Target, a bacterial GYD domain-containing protein: MATYIILSKLGPHAFETPDGLKGIATLVREKLRKECPKATWVQSYGCMGSYDVVDIVESDDPQQIEKAVMIIRALGRSTTETLLATPWDEFLKAL

Starting nanobody (VHH): QVQLVESGGGLVQAGGSLRLSCAASGFTVSDGGNHWYRQAPGKEREWVAAIIRGDDITHYADSVKGRFTISRDNAKNTVYLQMNSLKPEDTAVYYCNVVLDINESEQRRYWGQGTQVTVSS

Predicted complex (target, then binder):
């Protein structure tokens, strides 16, 4: 089981209306549930700064994360950056 | 309190069948994404099957496709794994697992204690 951090920026066309954004978020969430059953959204955040959404996702299958990222990019009208994350204490033990 | 209790494991000859049960309490099984995982001795835990909340859409690992069937009985609040054409490589501890929405931005995964399946040649 590995942790991924998905950093998303909403594209310029994702913000036509606040209700439109909510609708897109719902569609992405439902698609992810159906298509990425091996991935678990531990927590999601709306953010201020360089990124608009941060998702903490766990999976034992990296291809589930790749698929999730493509769904977010396509249906969420977003660009993404994905980080493989290790808890700090576990990271230090591996050194 | 969410609890999952597996049963139905045991010793079976190759080519045989078993049905595993996962009795759930503290939540309704149709509200969760329900999964089976397994772990063979000396190996990492691997995903086996899933049934998606609400829609009864199922997914399977390639190694079990066509042999295993995941199902859900909402009246009994129980998830099943029907395992047919069992092979020695199916020998493992089988865990049921559920992913529940805590809220719109958080999911949580819960595990059962596992049930042993041993397939002898």
């Amino acid at each position: 089981m590995a942790t991924y951090i998905i950093l998303s920026k909403l594209g310029p066309h994702a913000f036509e209306t606040p209700d439109g954004l909510k609708g897109i978020a719902t569609l992405v969430r439902e698609k992810l549930r159906k298509e990425c059953p091996k991935a678990t959204w531990v927590q999601s955040y709306g953010c201020m700064g360089s990124y608009d959404v941060v998702d903490i996702v766990e999976s034992d299958d990296p291809q589930q994360i790749e698929k999730a990222v493509m769904i977010i990019r396509a249906l969420g009208r977003s660009t993404t950056e994905t980080l493989l994350a290790t808890p700090w204490d576990e990271f230090l033990k591996a050194l | 309190q969410v609890q999952l209790v597996e049963s139905g494991g045991g010793l079976v000859q190759a080519g045989g069948s078993l049905r595993l049960s996962c009795a759930a309490s503290g939540f309704t099984v149709s509200d969760g994404g329900n999964h089976w995982y397994r772990q063979a001795p000396g190996k990492e835990r691997e995903w086996v099957a899933a049934i998606i909340r609400g829609d009864d859409i199922t997914h399977y690992a390639d190694s079990v496709k066509g042999r295993f069937t995941i199902s859900r009985d909402n009246a009994k609040n129980t998830v099943y794994l029907q395992m047919n054409s069992l092979k020695p490589e199916d020998t493992a501890v089988y865990y049921c697992n559920v992913v529940l929405d805590i809220n719109e931005s958080e999911q949580r995964r819960y595990w059962g204690q596992g049930t042993q399946v041993t397939v002898s040649s």

The site runs from a target helix carrying Arg29, Glu30, Arg33 and Lys34, through a loop from Cys36 to Ala39, into a strand from Thr40 to Ser44. In the starting model, the nanobody's CDR1 and CDR2 face the helix and loop, while CDR3 reaches the helix and lies along the strand. Residues are numbered sequentially along each chain, with no antibody numbering scheme. Nothing here comes from measurement: every structure and every outcome is computed. Each variant makes one substitution in the incumbent, meaning the best design up to that point.

Introducing G33D in CDR1 is predicted to raise binding. The binder's Gly33 has no steady contact with the target, whereas the new aspartate rests against the target's Arg33 (the shared number is a coincidence). Meanwhile, the binder's Asp101 switches its salt bridge from target Arg33 to Arg29. An extra acidic side chain plausibly suits this basic face of the helix, and G33D is carried forward.

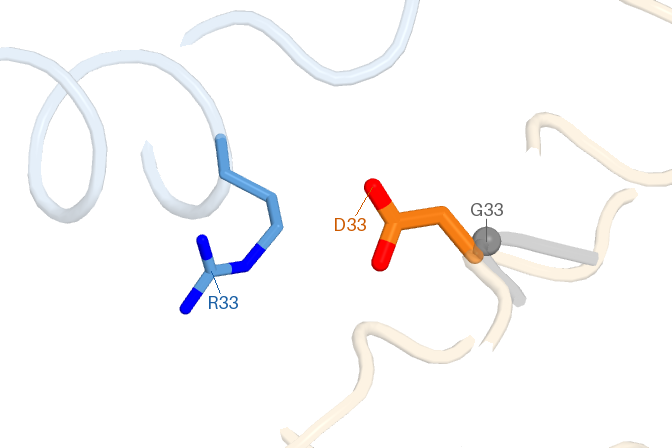
G33D beside target Arg33, with the old side chain in gray, the new one in orange and target residues in blue. Only one of the repeated predictions is pictured each time, with dashes for its possible hydrogen bonds; only those that persist from model to model count as bonds in the text.

The modelled effect of S105T in CDR3 is reduced engagement relative to the incumbent. Binder Ser105 sits on the target strand, pairing backbone to backbone with Ser44 and hydrogen bonding to Gln43. Threonine keeps most of this, but the bond from its own backbone to Gln43 disappears. The added methyl group may be awkward in such a close fit, so serine stays.

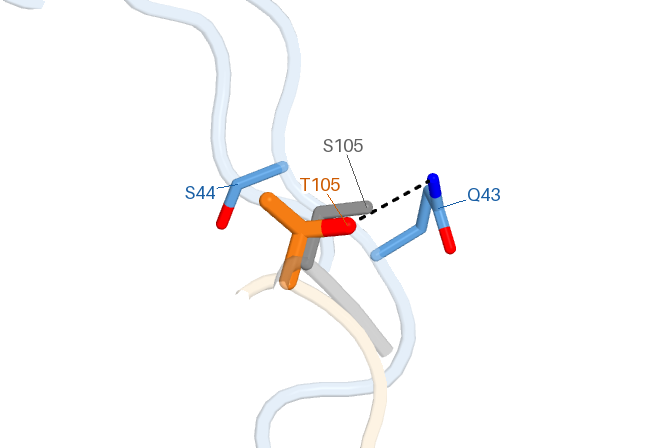
S105T with target Gln43 and Ser44.

Predicted binding after E104R, also in CDR3, is essentially unchanged. The binder's glutamate only grazes target Arg29, and the arginine does the same. Reversing a charge beside an arginine might look costly, but this side chain seems too loosely engaged for it to matter. The incumbent keeps Glu104.

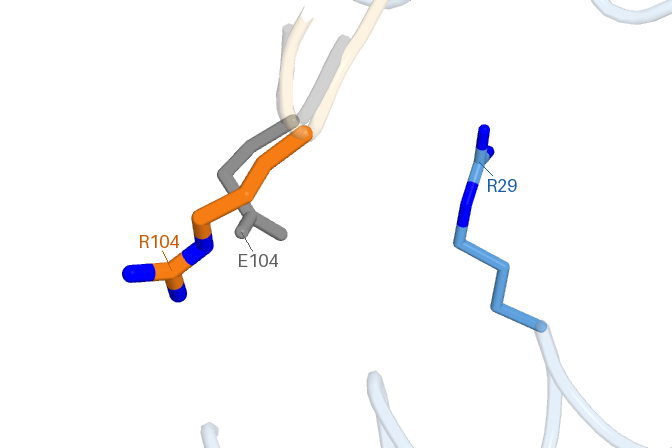
E104R with target Arg29.

With I57Y in CDR2, computed binding is on par with the incumbent's. Binder Ile57 lies against target Lys34, whose long hydrocarbon stem offers a nonpolar surface. Tyrosine makes only glancing contact there, while the binder's Asp101 regains its salt bridge to target Arg33. The two changes may offset each other, and the substitution is not kept.

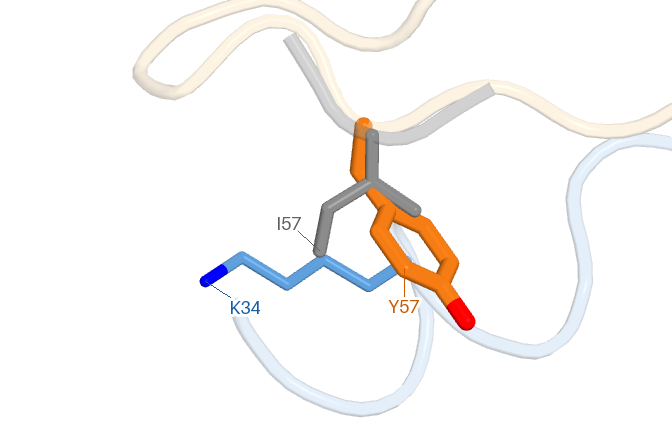
I57Y with target Lys34.

E104Y probably makes no difference to binding, according to the prediction. Tyrosine settles against target Arg29 more fully than the binder's glutamate does, but binder His35 loses its hydrogen bond to the backbone of target Pro37. With acidic, basic and aromatic residues all faring alike, position 104 looks permissive. It remains glutamate.

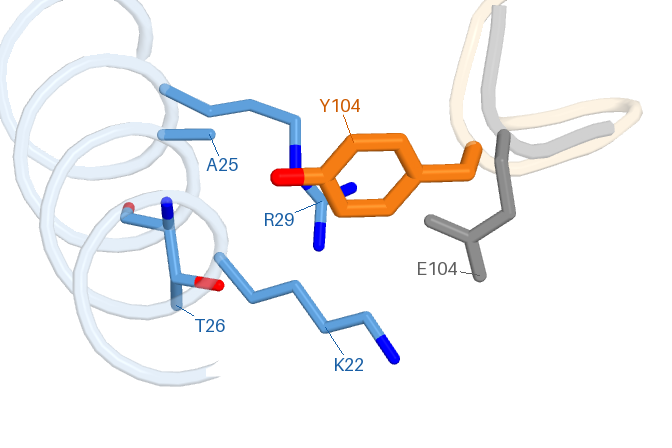
E104Y with target Lys22, Ala25, Thr26 and Arg29.

Putting in S105L is expected to lower binding. Leucine preserves the backbone pairing with target Ser44, but loses both the snug fit against that residue and the hydrogen bonding to Gln43. Together with the threonine result, this suggests that the strand favors a small polar side chain at binder position 105. Serine is retained.

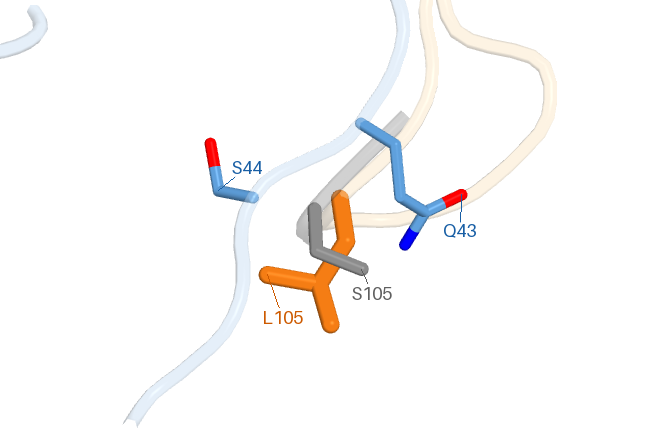
S105L with target Gln43 and Ser44.

For H59E in CDR2, the predicted effect is weaker engagement than the incumbent's. Binder His59 hydrogen bonds to the backbone of target Lys34 and leans on Pro37, while glutamate holds no lasting contact. The nearby lysine may make an acid tempting, but the histidine's partner is the backbone, and a carboxylate cannot donate a hydrogen bond to a carbonyl oxygen. Histidine stays.

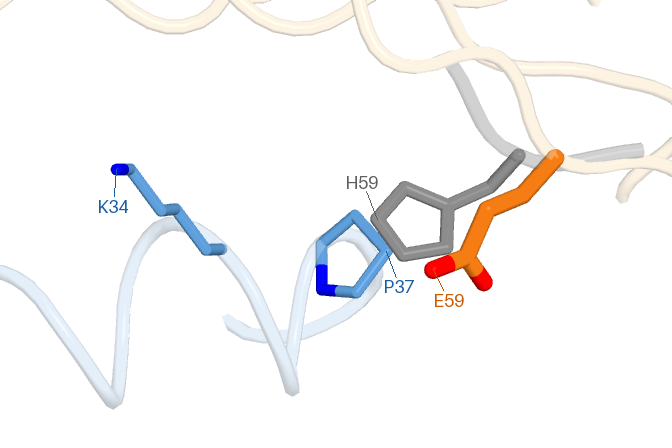
H59E with target Lys34 and Pro37.

Modelled binding after R109N in CDR3 is sharply reduced. Binder Arg109 hydrogen bonds to target Thr40 at the start of the strand, and with asparagine the complex no longer has a reliable predicted arrangement. The shorter side chain may be unable to span the gap, although there are no trustworthy new contacts to check that against. Arg109 is kept.

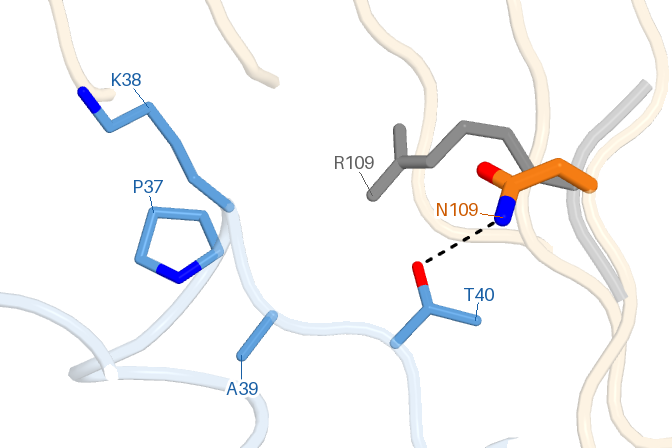
R109N with target Pro37, Lys38, Ala39 and Thr40.

With D33P, predicted binding is far worse than the incumbent's. Binder Asp33 lies against target Arg33, whereas the proline variant cannot be placed on the target with confidence. Proline removes the negative charge and also restricts the CDR1 backbone, and either could contribute. The aspartate remains.

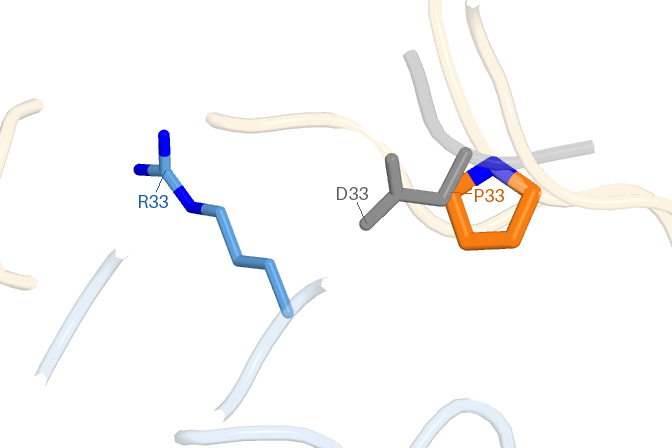
D33P with target Arg33.

E106K in CDR3 probably improves binding, going by the model. The binder's glutamate and the lysine that replaces it both just brush target Trp41, Val42 and Gln43, so the contacts do not explain the gain. E106K joins G33D in the incumbent.

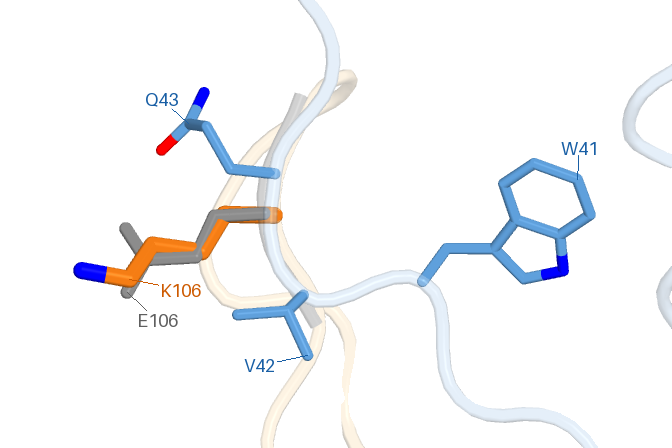
E106K with target Trp41, Val42 and Gln43.

Introducing H59N is predicted to lower binding. Asparagine can donate hydrogen bonds, yet it fails to reproduce the binder histidine's bond to the backbone of target Lys34 and only skims Pro37. Since glutamate also loses these contacts, the likely requirement is the reach and flat shape of the imidazole ring along with its donor group. His59 stays.

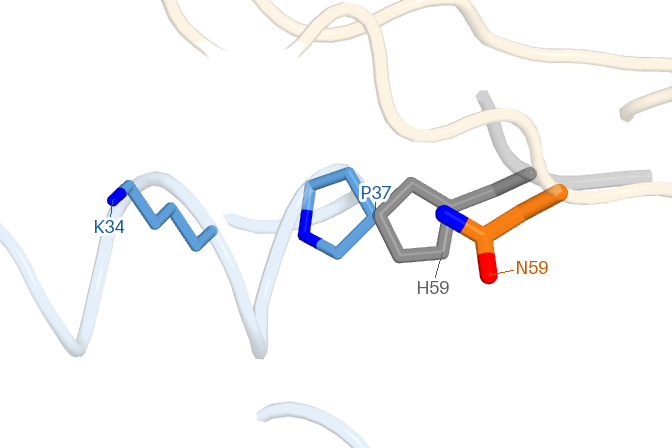
H59N with target Lys34 and Pro37.

When D33P is tried on the incumbent that now carries Lys106, its computed effect is reduced engagement. This time there is a pose to inspect, and the proline gives up the aspartate's contact with target Arg33. The binder's Ile52 also comes away from target Arg33 and Lys34, and its Ile57 from Lys34. The disturbance thus appears to spread from CDR1 into CDR2, and Asp33 is retained.

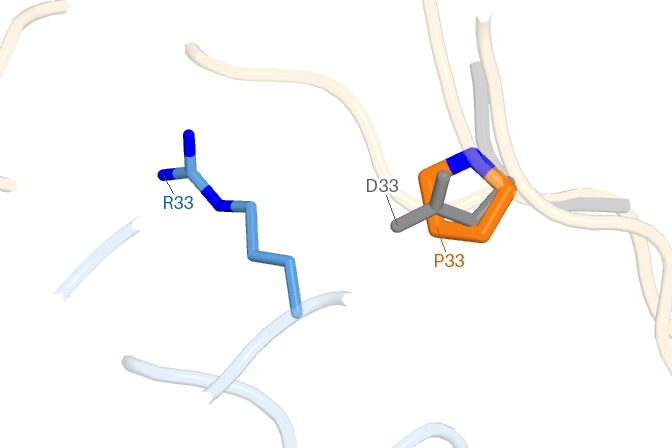
D33P in the Lys106 background, with target Arg33.

Expected binding after I57L is about the same. Leucine rests against target Lys34 just as the binder's isoleucine does, as one might anticipate for a nonpolar residue of equal size. Tyrosine is tolerated too, so the exact shape at this position seems to matter little. The incumbent keeps isoleucine.

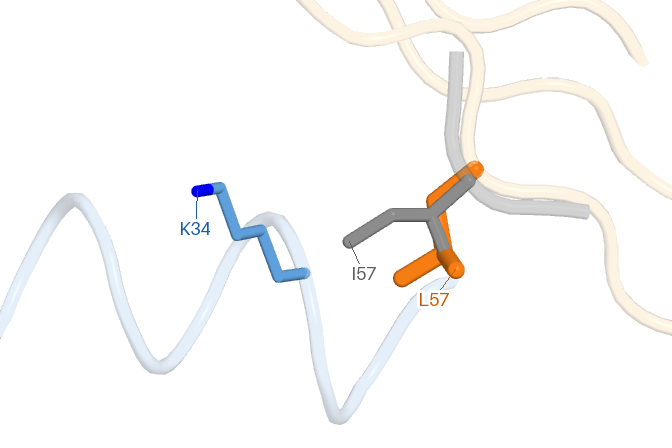
I57L with target Lys34.

With H35W in CDR1, modelled binding falls far below the incumbent's. In the starting complex, binder His35 sits against target Pro37 and hydrogen bonds to its backbone. The tryptophan variant yields no dependable binding geometry. A reasonable inference is that the larger ring has no room beside the target loop, and histidine is kept.

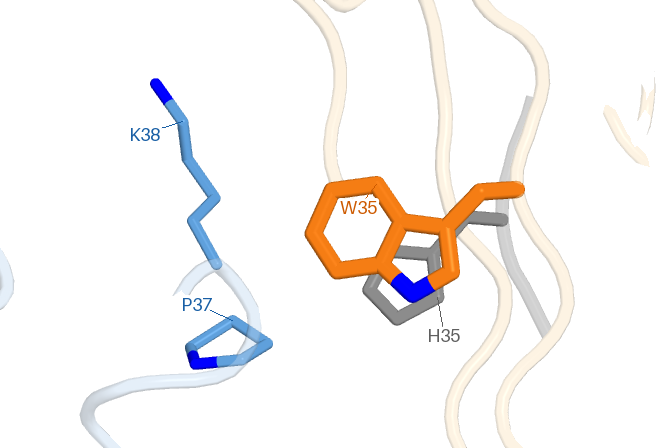
H35W with target Pro37 and Lys38.

I52S in CDR2 probably impairs binding, on the computed evidence. Binder Ile52 nestles against target Arg33 and Lys34, while serine keeps only a faint contact with Arg33. The binder's Asp55 gains a salt bridge to that arginine, but this apparently does not repay the lost packing. Charged target residues can still be good partners for a hydrophobic side chain through their stems. Ile52 stays.

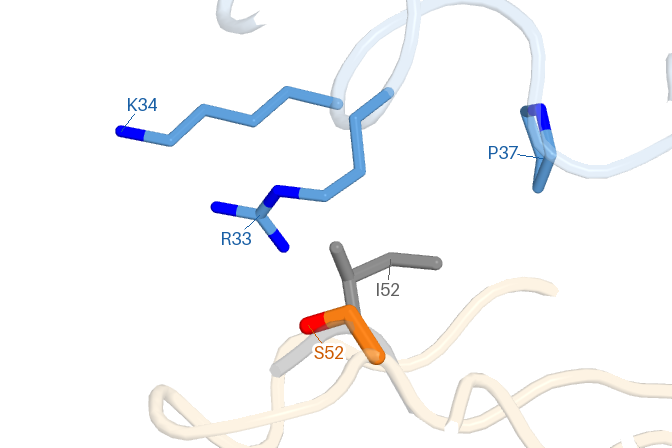
I52S with target Arg33, Lys34 and Pro37.

Introducing V99R in CDR3 is predicted to raise binding by a large margin. Binder Val99 hardly reaches target Thr40. Arginine extends to the junction of helix and loop, where it hydrogen bonds to the backbone of target Arg33, Cys36, Pro37 and Ala39 and lies against Pro37. The binder's Arg109 also gains a hydrogen bond to the Pro37 backbone.

Adding a positive charge to a site rich in arginine and lysine may seem odd. However, the end of a helix and the following turn often expose carbonyl oxygens, and a guanidinium group can donate to several at once. That is the likely source of the gain, and V99R is carried forward.

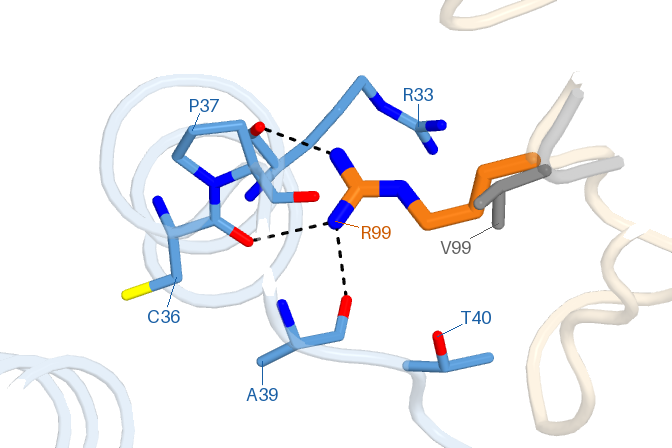
V99R with target Arg33, Cys36, Pro37, Ala39 and Thr40.

The predicted effect of D55I in CDR2 is reduced engagement relative to this new incumbent. Binder Asp55 forms a salt bridge with target Lys34, which isoleucine replaces with only marginal contact. With Ile52 and Ile57 already against that lysine, position 55 seems more useful for pairing with its charged tip. The aspartate is retained.

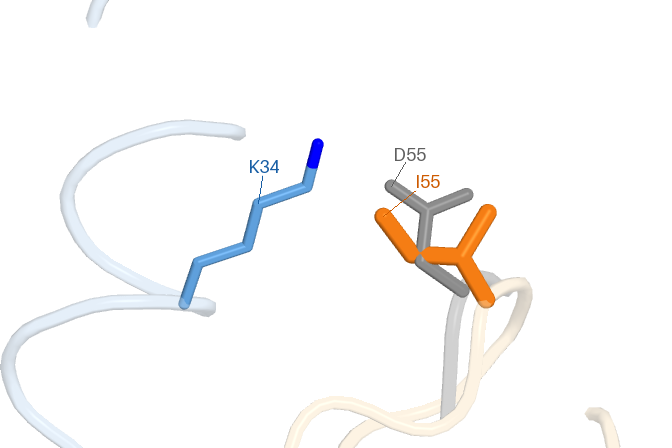
D55I with target Lys34.

The best design overall combines G33D, E106K and V99R. Its predicted binding is far better than that of the starting nanobody, and its interface is modelled with confidence.

Final sequence: QVQLVESGGGLVQAGGSLRLSCAASGFTVSDGDNHWYRQAPGKEREWVAAIIRGDDITHYADSVKGRFTISRDNAKNTVYLQMNSLKPEDTAVYYCNVRLDINESKQRRYWGQGTQVTVSS

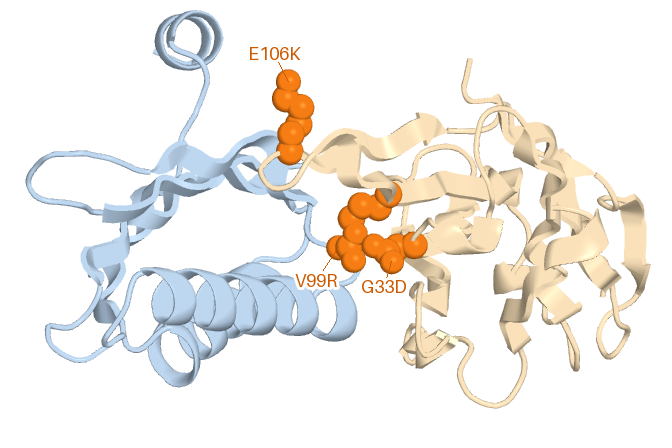
The whole final complex, with the target in pale blue, the binder in pale orange and the side chains that differ from the start as orange spheres.

On the target helix, the predictions favor acidic partners for the charged tips and nonpolar partners for the stems. In the final model, binder Asp33 forms a salt bridge with target Arg33, Asp101 with Arg29 and Arg33, and Asp55 with Lys34. Binder Ile52 supplies packing against these stems, helped by position 57, where isoleucine and leucine serve equally well.

Around the target's Pro37, the predictions favor hydrogen bond donors that can reach the backbone, above all binder Arg99, together with Arg109 and His59. Binder His35 lies against that proline, and framework Trp47 against target Lys38. Along the strand, the binder's Ser105 and Gln107 pair backbone to backbone with target Ser44 and Trp41, respectively, and a small polar side chain is preferred at 105. Lysine is favored over glutamate at binder position 106 for reasons that remain unclear, while 104 tolerates varied chemistry.

The changes to avoid in the binder, by these predictions, are proline at 33, tryptophan at 35 and shortening Arg109 to asparagine, which carry the heaviest penalties. Shrinking Ile52, making position 55 nonpolar, exchanging His59 for glutamate or asparagine, and enlarging Ser105 are also disfavored.